Designing a minibinder against OHCU decarboxylase

The target is 2-oxo-4-hydroxy-4-carboxy-5-ureidoimidazoline (OHCU) decarboxylase from Microctonus: MASRQLLTIEEVNALKVEDFELLFRNIIECCPEAAQEIGLKRPFNTIVEFEKSFHNYIDNLDDIAAKEILLKKHPQLTGKISEDKISEESQNEQKSAGINSLNEEYKHNLKNLNKEYEMKFAFPFVICVRENTITTIIKEIQRRLMNNRTIELNNAIDEVKKICSLRLNDLVL

The starting design is a 78-residue minibinder: MDPEARAMVEEIRRLYRIVNEAYRRGESSPEIERALEEMYRLARRLYRRVPGNDPEADSLLEKSMLLVIFYEARVASQ

Folding the sequences together gives this model.
């Protein structure tokens, strides 16, 4: 299909509970409980309201440990993709950025930076790859390595929100 | 993923290809409608068996459910 057909907000509101949970299970990466909770808040009047409900779910994780758990569910940007470990949404996003076709030098560099990042912060590097090139991703991980943990947690959560918004726009008008 | 879930994934994938091709061409028949219904039934069974965090299953379930919704919406508009 040349253009993707999208759900209207009325169609979202009319979904059976199980069907809603199935469709939106991975708007927040590997967090199907978000879709379960958000589905109970239907009806939504607009796509903006629906999108905000996902962002609010993330913000309402008041426990730093809960936010870190959410971040840990996101795959590393390693240049290698295991289909068994990475959602199709994450695979498509990395393919769009050209991460899976990198030469070995870039793959090695990216792997080392991811390792350094995770050693420092205890959660993986998360970035909205659709909004970035491989060059900017490498520069951004190097820049964000300089942050303290509190600042970097907030940056990582902001990137999760961007990812959620783009995934939602892939499904709903 | 266990072998029974794997078998459901393969059958859903097969049915998806059939129904999606027919949908793209604007075609319908009792045979396509049976395939659509079987795909939906298997998708719900697979979801109940492997709820969340299995990337292959999750992606296939999403595509299958969207196809069901759009196919039925087109029929309802006729």
């Amino acid at each position: 299909m040349a253009s993707r057909q999208l759900l209207t907000i009325e169609e979202v509101n009319a979904l059976k509970v199980e069907d809603f949970e199935l469709l939106f299970r991975n708007i927040i990466e590997c967090c199907p409980e978000a879709a379960q909770e958000i589905g109970l808040k239907r009806p939504f009047n607009t796509i903006v309201e629906f999108e905000k409900s996902f962002h609010n779910y993330i913000d309402n994780l008041d426990d730093i440990a809960a936010k870190e758990i959410l971040l840990k569910k996101h795959p590393q940007l390693t240049g290698k993709i295991s289909e068994d470990k990475i959602s199709e949404e994450s695979q498509n996003e990395q393919k769009s950025a050209g991460i899976n076709s990198l030469n070995e030098e870039y793959k090695h560099n990216l792997k080392n930076l991811n390792k350094e990042y995770e050693m420092k912060f205890a959660f993986p590097f998360v970035i909205c790859v659709r909004e970035n090139t491989i060059t900017t991703i490498i520069k951004e991980i190097q820049r964000r390595l300089m942050n303290n943990r509190t600042i970097e947690l907030n940056n990582a959560i902001d990137e999760v929100k961007k990812i959620c918004s783009l995934r939602l726009n892939d499904l709903v008008l | 993923m266990d072998p029974e879930a794997r078998a459901m994934v393969e059958e859903i994938r097969r049915l998806y290809r059939i129904v999606n091709e027919a949908y793209r061409r604007g075609e319908s028949s009792p045979e396509i409608e049976r395939a659509l219904e079987e795909m939906y039934r298997l998708a719900r069974r697979l979801y109940r068996r492997v709820p969340g965090n299995d990337p292959e299953a999750d992606s296939l379930l999403e595509k299958s459910m969207l196809l069901v919704i759009f196919y039925e919406a087109r029929v309802a508009s006729q």

The site on the target includes a hydrophobic patch formed by Leu7, Leu15, Leu22 and Leu23, the acidic residues Glu18, Asp19, Glu88 and Glu89, and loops bearing Arg4, Gln5 and Arg25. The binder faces it mainly with helices 2 and 3. All structures and binding changes here are computed by a model rather than measured. Each round modifies the running best, initially the starting design, and substitutions always refer to the binder.

1. Y23F, I69M and A73T come together. Tyr23 in helix 1 hydrogen-bonds to target Gln5. In helix 3, Ile69 rests on target Leu7 and Leu15, while Ala73 has no stable contact. The result is a large predicted loss. The model cannot place the variant reliably, and the lost hydroxyl cannot be separated from the other changes.

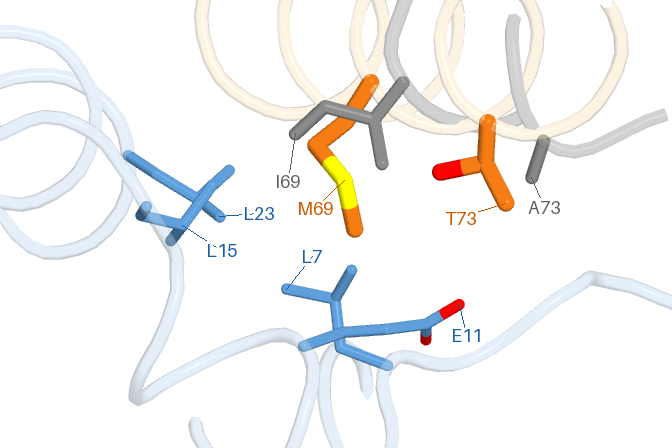
I69M and A73T near target Leu7, Glu11, Leu15 and Leu23, with old side chains gray, new ones orange and target residues blue. Here and below, any dashes link polar atoms that lie close in one sampled model; the text goes by what most predictions agree on, which may be fewer bonds.

2. This round combines R48I, D58A and I69N. Loop residue Arg48 forms a salt bridge with target Glu18, Asp58 in helix 3 pairs with target Arg25, and Ile69 covers the leucines. A large predicted loss follows, with no dependable binding mode. Removing charge pairs and putting an amide against a hydrophobic surface are both possible causes.

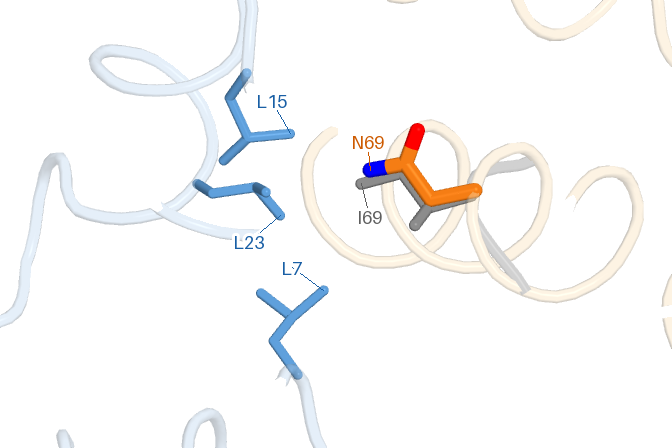
I69N overlaid on the earlier pose, near target Leu7, Leu15 and Leu23.

3. S59D replaces a helix 3 serine that lies against target Glu88 and hydrogen-bonds to it. Alone, it causes a large predicted loss. The binder's position becomes uncertain, probably because aspartate sets one negative charge beside another.

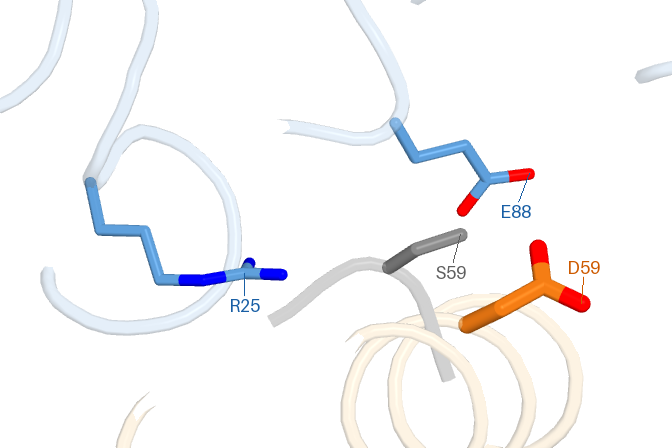
S59D with target Arg25 and Glu88.

4. Next come A43F, N53Y and L66T. Ala43 in helix 2 grazes target Leu22, loop residue Asn53 touches target Cys30, and Leu66 in helix 3 sits on target Leu7 and Leu23. Together they give a large predicted loss and no credible complex. The aromatic rings may crowd the interface, or threonine may cover the leucines poorly.

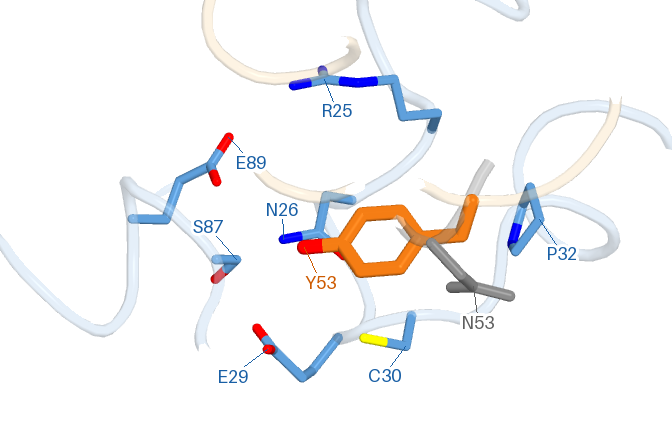
N53Y overlaid on the earlier pose, near target Arg25, Asn26, Glu29 and Cys30.

5. R74M alters a helix 3 residue that has no lasting contact with the target. It brings a predicted gain and joins the running best. Met74 makes no stable contact either, and the binder loses Tyr23's hydrogen bond to target Gln5 and Glu62's salt bridge to target Arg4. The contacts do not explain the gain.

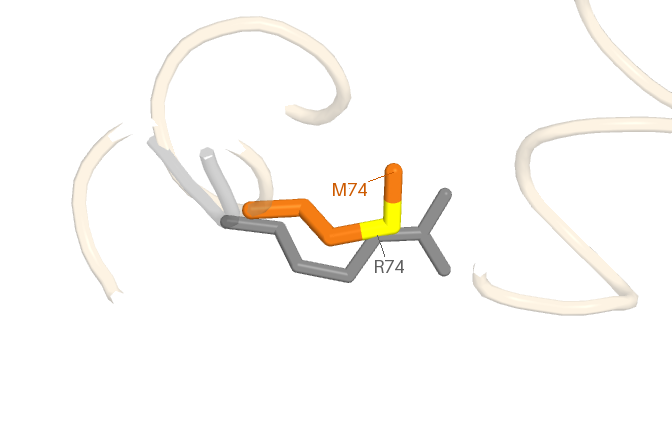
R74M, with no target residue near enough to show.

6. L66Q changes the leucine that now meets target Leu7, Leu23 and Leu171. The predicted loss is large, and the model finds no convincing placement. A polar amide probably fares badly among leucines, which cannot replace its hydrogen bonds to water.

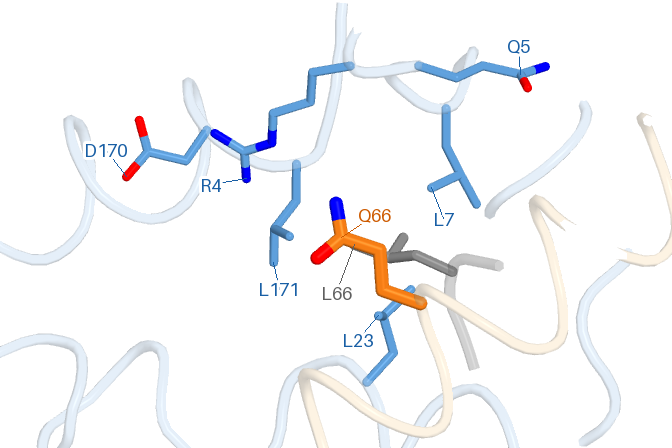
L66Q with target Leu7, Leu23 and Leu171.

7. D58F replaces the aspartate that pairs with target Arg25. Predicted binding is about the same, so the running best stays. Phe58 still lies against Arg25, without the salt bridge, and binder Glu62 loses touch with target Leu171. A ring against arginine may compensate for the charge pair, or that pair may contribute little.

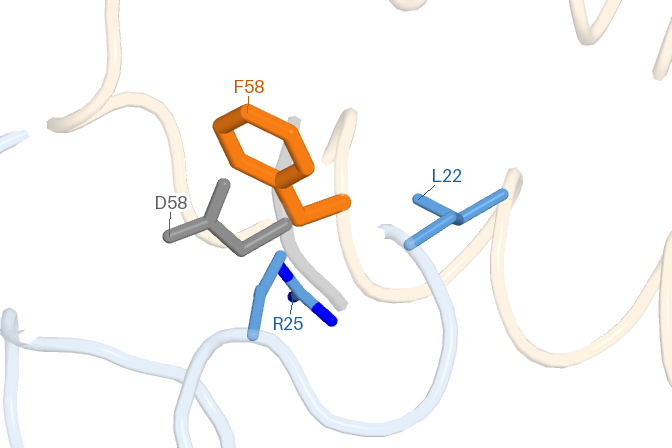
D58F with target Leu22 and Arg25.

8. L66F puts an aromatic ring where leucine contacts target Leu7, Leu23 and Leu171. This yields a large predicted loss, with the complex left uncertain. Since both glutamine and phenylalanine lose here, the position seems to need leucine's shape as well as its hydrophobicity.

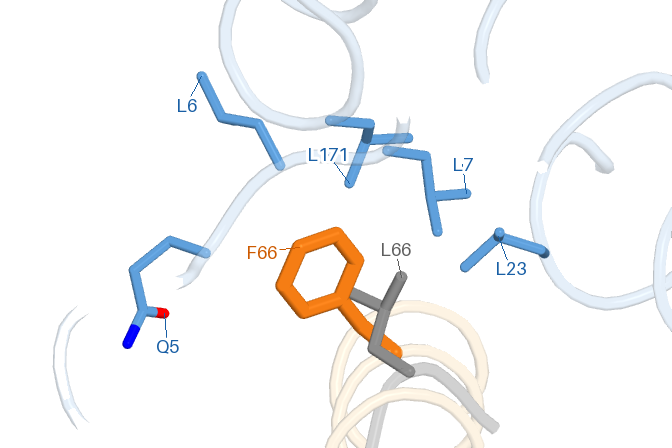
L66F with target Leu7, Leu23 and Leu171.

9. F70L changes a helix 3 residue lying along target Arg4, Gln5 and Leu6. The outcome is a large predicted gain, and the substitution is carried forward. Leu70 keeps Arg4 and Gln5 and exchanges Leu6 for Leu7. Binder Tyr23 gains a backbone hydrogen bond with target Ser3, while Leu66 leaves target Leu23. The smaller side chain may let the target's N-terminal loop settle better against the binder.

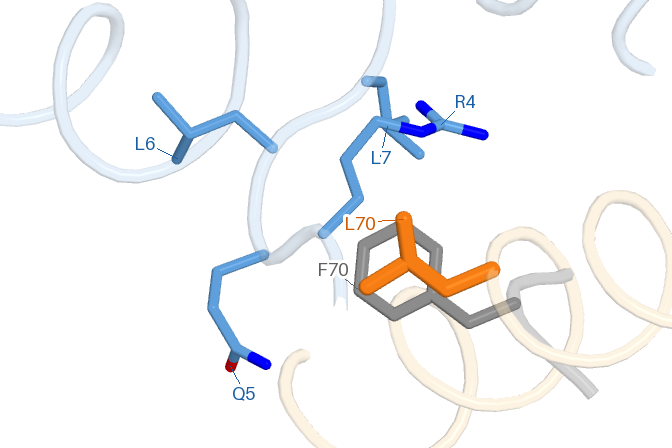
F70L with target Arg4, Gln5, Leu6 and Leu7.

10. Y40K, M65L and I69V are tried together. Tyr40 in helix 2 rests on target Asp19 and hydrogen-bonds to it, Met65 in helix 3 spans target Asp19, Leu22 and Leu23, and Ile69 contacts target Leu7 and Leu15. A large predicted loss results. Lys40 finds no stable partner, Leu65 keeps only the leucines, and Val69 retains isoleucine's neighbors. Losing the hold on Asp19 may matter, as may valine's smaller size.

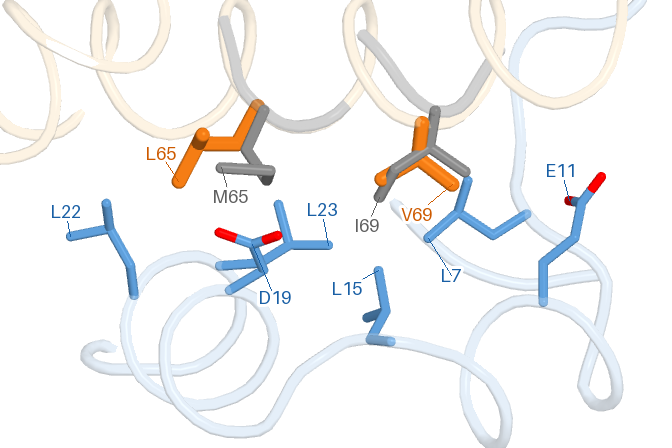
M65L and I69V with target Leu7, Leu15, Asp19, Leu22 and Leu23.

11. I69M appears alone, replacing the isoleucine on target Leu7 and Leu15. It produces a large predicted loss and no reliable pose. A flexible, unbranched chain probably fills this spot less well than compact isoleucine. This substitution could account for round 1, although the background differs.

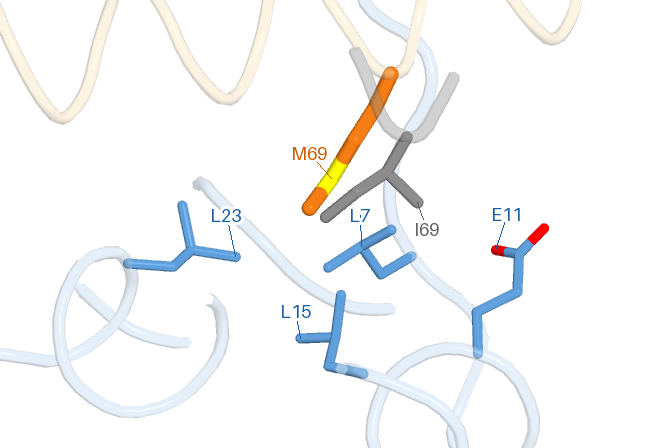
I69M with target Leu7, Glu11, Leu15 and Leu23.

12. P55G replaces a proline early in helix 3 that currently just brushes target Asp84. There is a predicted loss. Gly55 has no stable contact. Binder Leu66 gains target Leu171, but Tyr40, Arg44 and Asn53 lose their packing against target Asp19, Glu18 and Cys30, respectively. These scattered effects suggest that proline's rigidity helps position the helix.

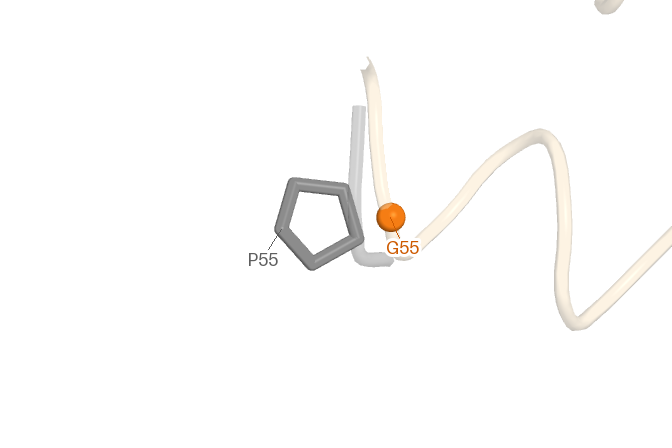
P55G, with the earlier binder overlaid on the new pose and no target residue near enough to show.

13. This round makes A43E, R44N and D58V. Ala43 lightly touches target Leu22, Arg44 in helix 2 forms salt bridges with target Glu18 and Asp19, and Asp58 pairs with target Arg25. The set gives a large predicted loss, and the binder cannot be placed with confidence. Adding a negative charge near the target's acids while removing a positive one may be responsible, but no substitution is isolated.

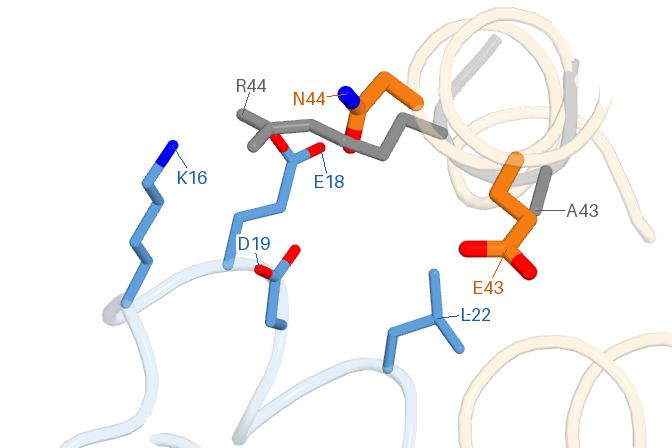
R44N and A43E overlaid on the earlier pose, near target Lys16, Glu18, Asp19 and Leu22.

14. N53S shortens the loop residue that touches target Cys30. Predicted binding hardly moves, and the substitution is not kept. Ser53 has no regular partner, and binder Arg44 stops packing against target Glu18. The Cys30 contact appears dispensable.

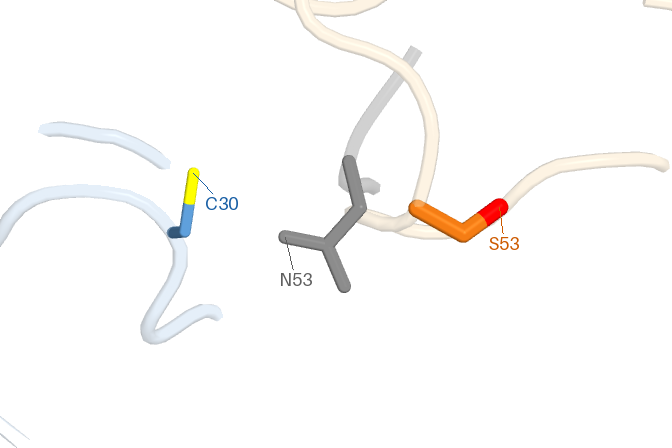
N53S with target Cys30.

15. R44N alone replaces the arginine paired with target Glu18 and Asp19. The prediction is essentially unchanged, and Arg44 stays. Asn44 only skims target Leu22, so the salt bridges seem to add little, perhaps because water competes for the charges. Round 13's loss therefore probably involves A43E, D58V or the combination.

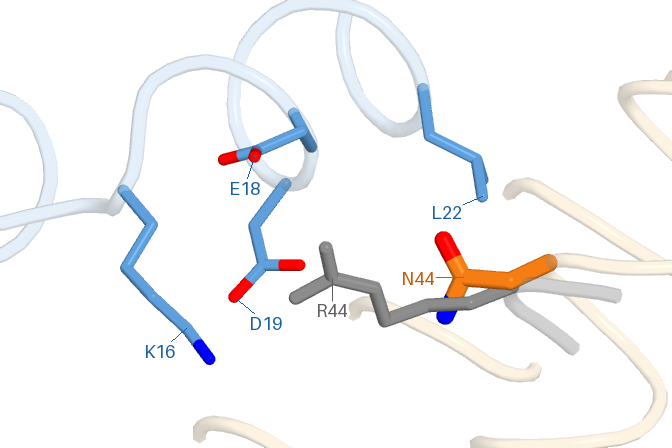
R44N with target Lys16, Glu18, Asp19 and Leu22.

16. A43I, E62R and M65L come together. Ala43 grazes target Leu22, Glu62 in helix 3 touches target Leu171, and Met65 spans target Asp19, Leu22 and Leu23. The result is a predicted gain, and all three enter the running best. Ile43 still only grazes Leu22, and Leu65 keeps Asp19 and Leu22. Arg62 lies across Leu22 and Leu23 and forms a salt bridge with target Glu89, despite target Arg25 nearby. Binder Arg44 and Asn53 lose packing against target Glu18 and Cys30. The charge reversal is a plausible contributor, but the credit belongs to the set.

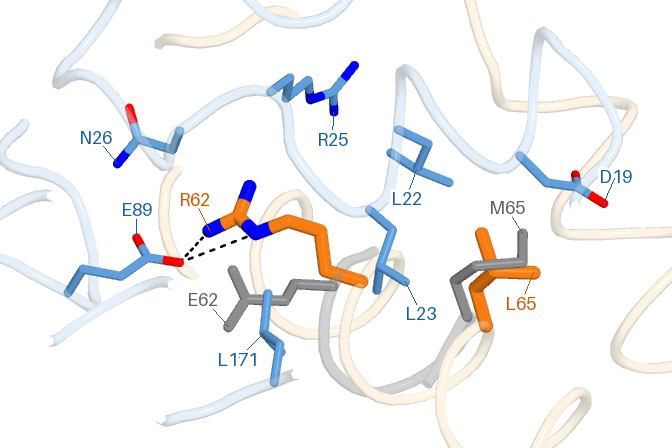
E62R and M65L with target Asp19, Leu22, Leu23, Arg25 and Glu89.

17. I43F enlarges the residue at the edge of target Leu22. A predicted loss follows, so Ile43 remains. Phe43 presses on Leu22 and binder Ile69 reaches target Glu11, but Tyr40 loses its packing on target Asp19, and Pro55 leaves target Ile86 and Ser87. The ring may shift the binder, improving one contact at the expense of others.

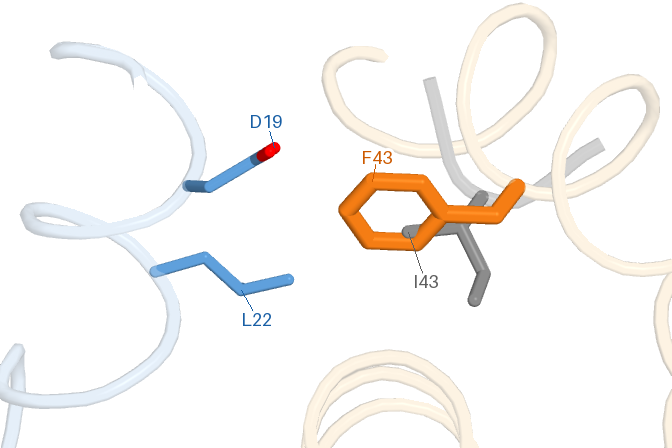
I43F with target Asp19 and Leu22.

The best design overall comes from round 16 and carries A43I, E62R, M65L, F70L and R74M. It shows a large predicted gain over the start, with a confidently modelled interface: MDPEARAMVEEIRRLYRIVNEAYRRGESSPEIERALEEMYRLIRRLYRRVPGNDPEADSLLRKSLLLVILYEAMVASQ

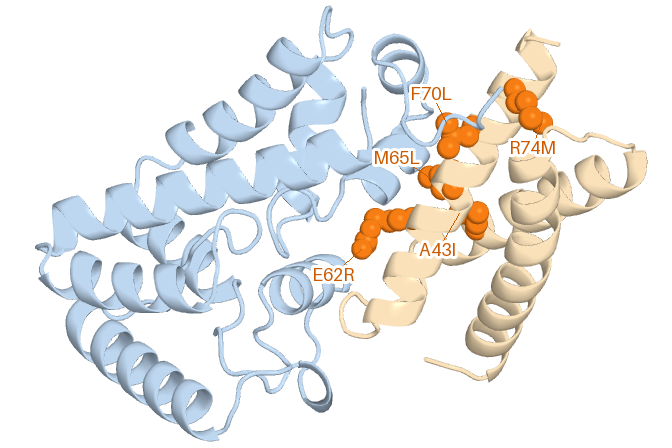
The final complex, with the target pale blue, the binder pale orange and side chains that differ from the start as orange spheres.

The predictions favor well-fitted aliphatic side chains along helix 3. Binder Leu66 and Ile69 cover target Leu7, with Ile69 also reaching Leu15, and Leu70 fits the target's N-terminal loop better than phenylalanine. Binder Leu61 and Leu65 cover target Leu22.

Around this core, the favored design keeps uncharged Ser59 beside target Glu88, rigid Pro55 by Ile86 and Ser87, Tyr40 and Tyr47 hydrogen-bonded to Asp19, and Tyr23 against Ser3 and Arg4. Binder Arg62 pairs with target Glu89, though neither it nor the tyrosines are tested alone. Met74 helps for reasons the contacts do not reveal. Binder positions 44, 53 and 58 each tolerate a substitution that removes a salt bridge or peripheral contact.

The predictions argue against aspartate at binder position 59, glutamine or phenylalanine at 66, methionine at 69, glycine at 55 and phenylalanine at 43.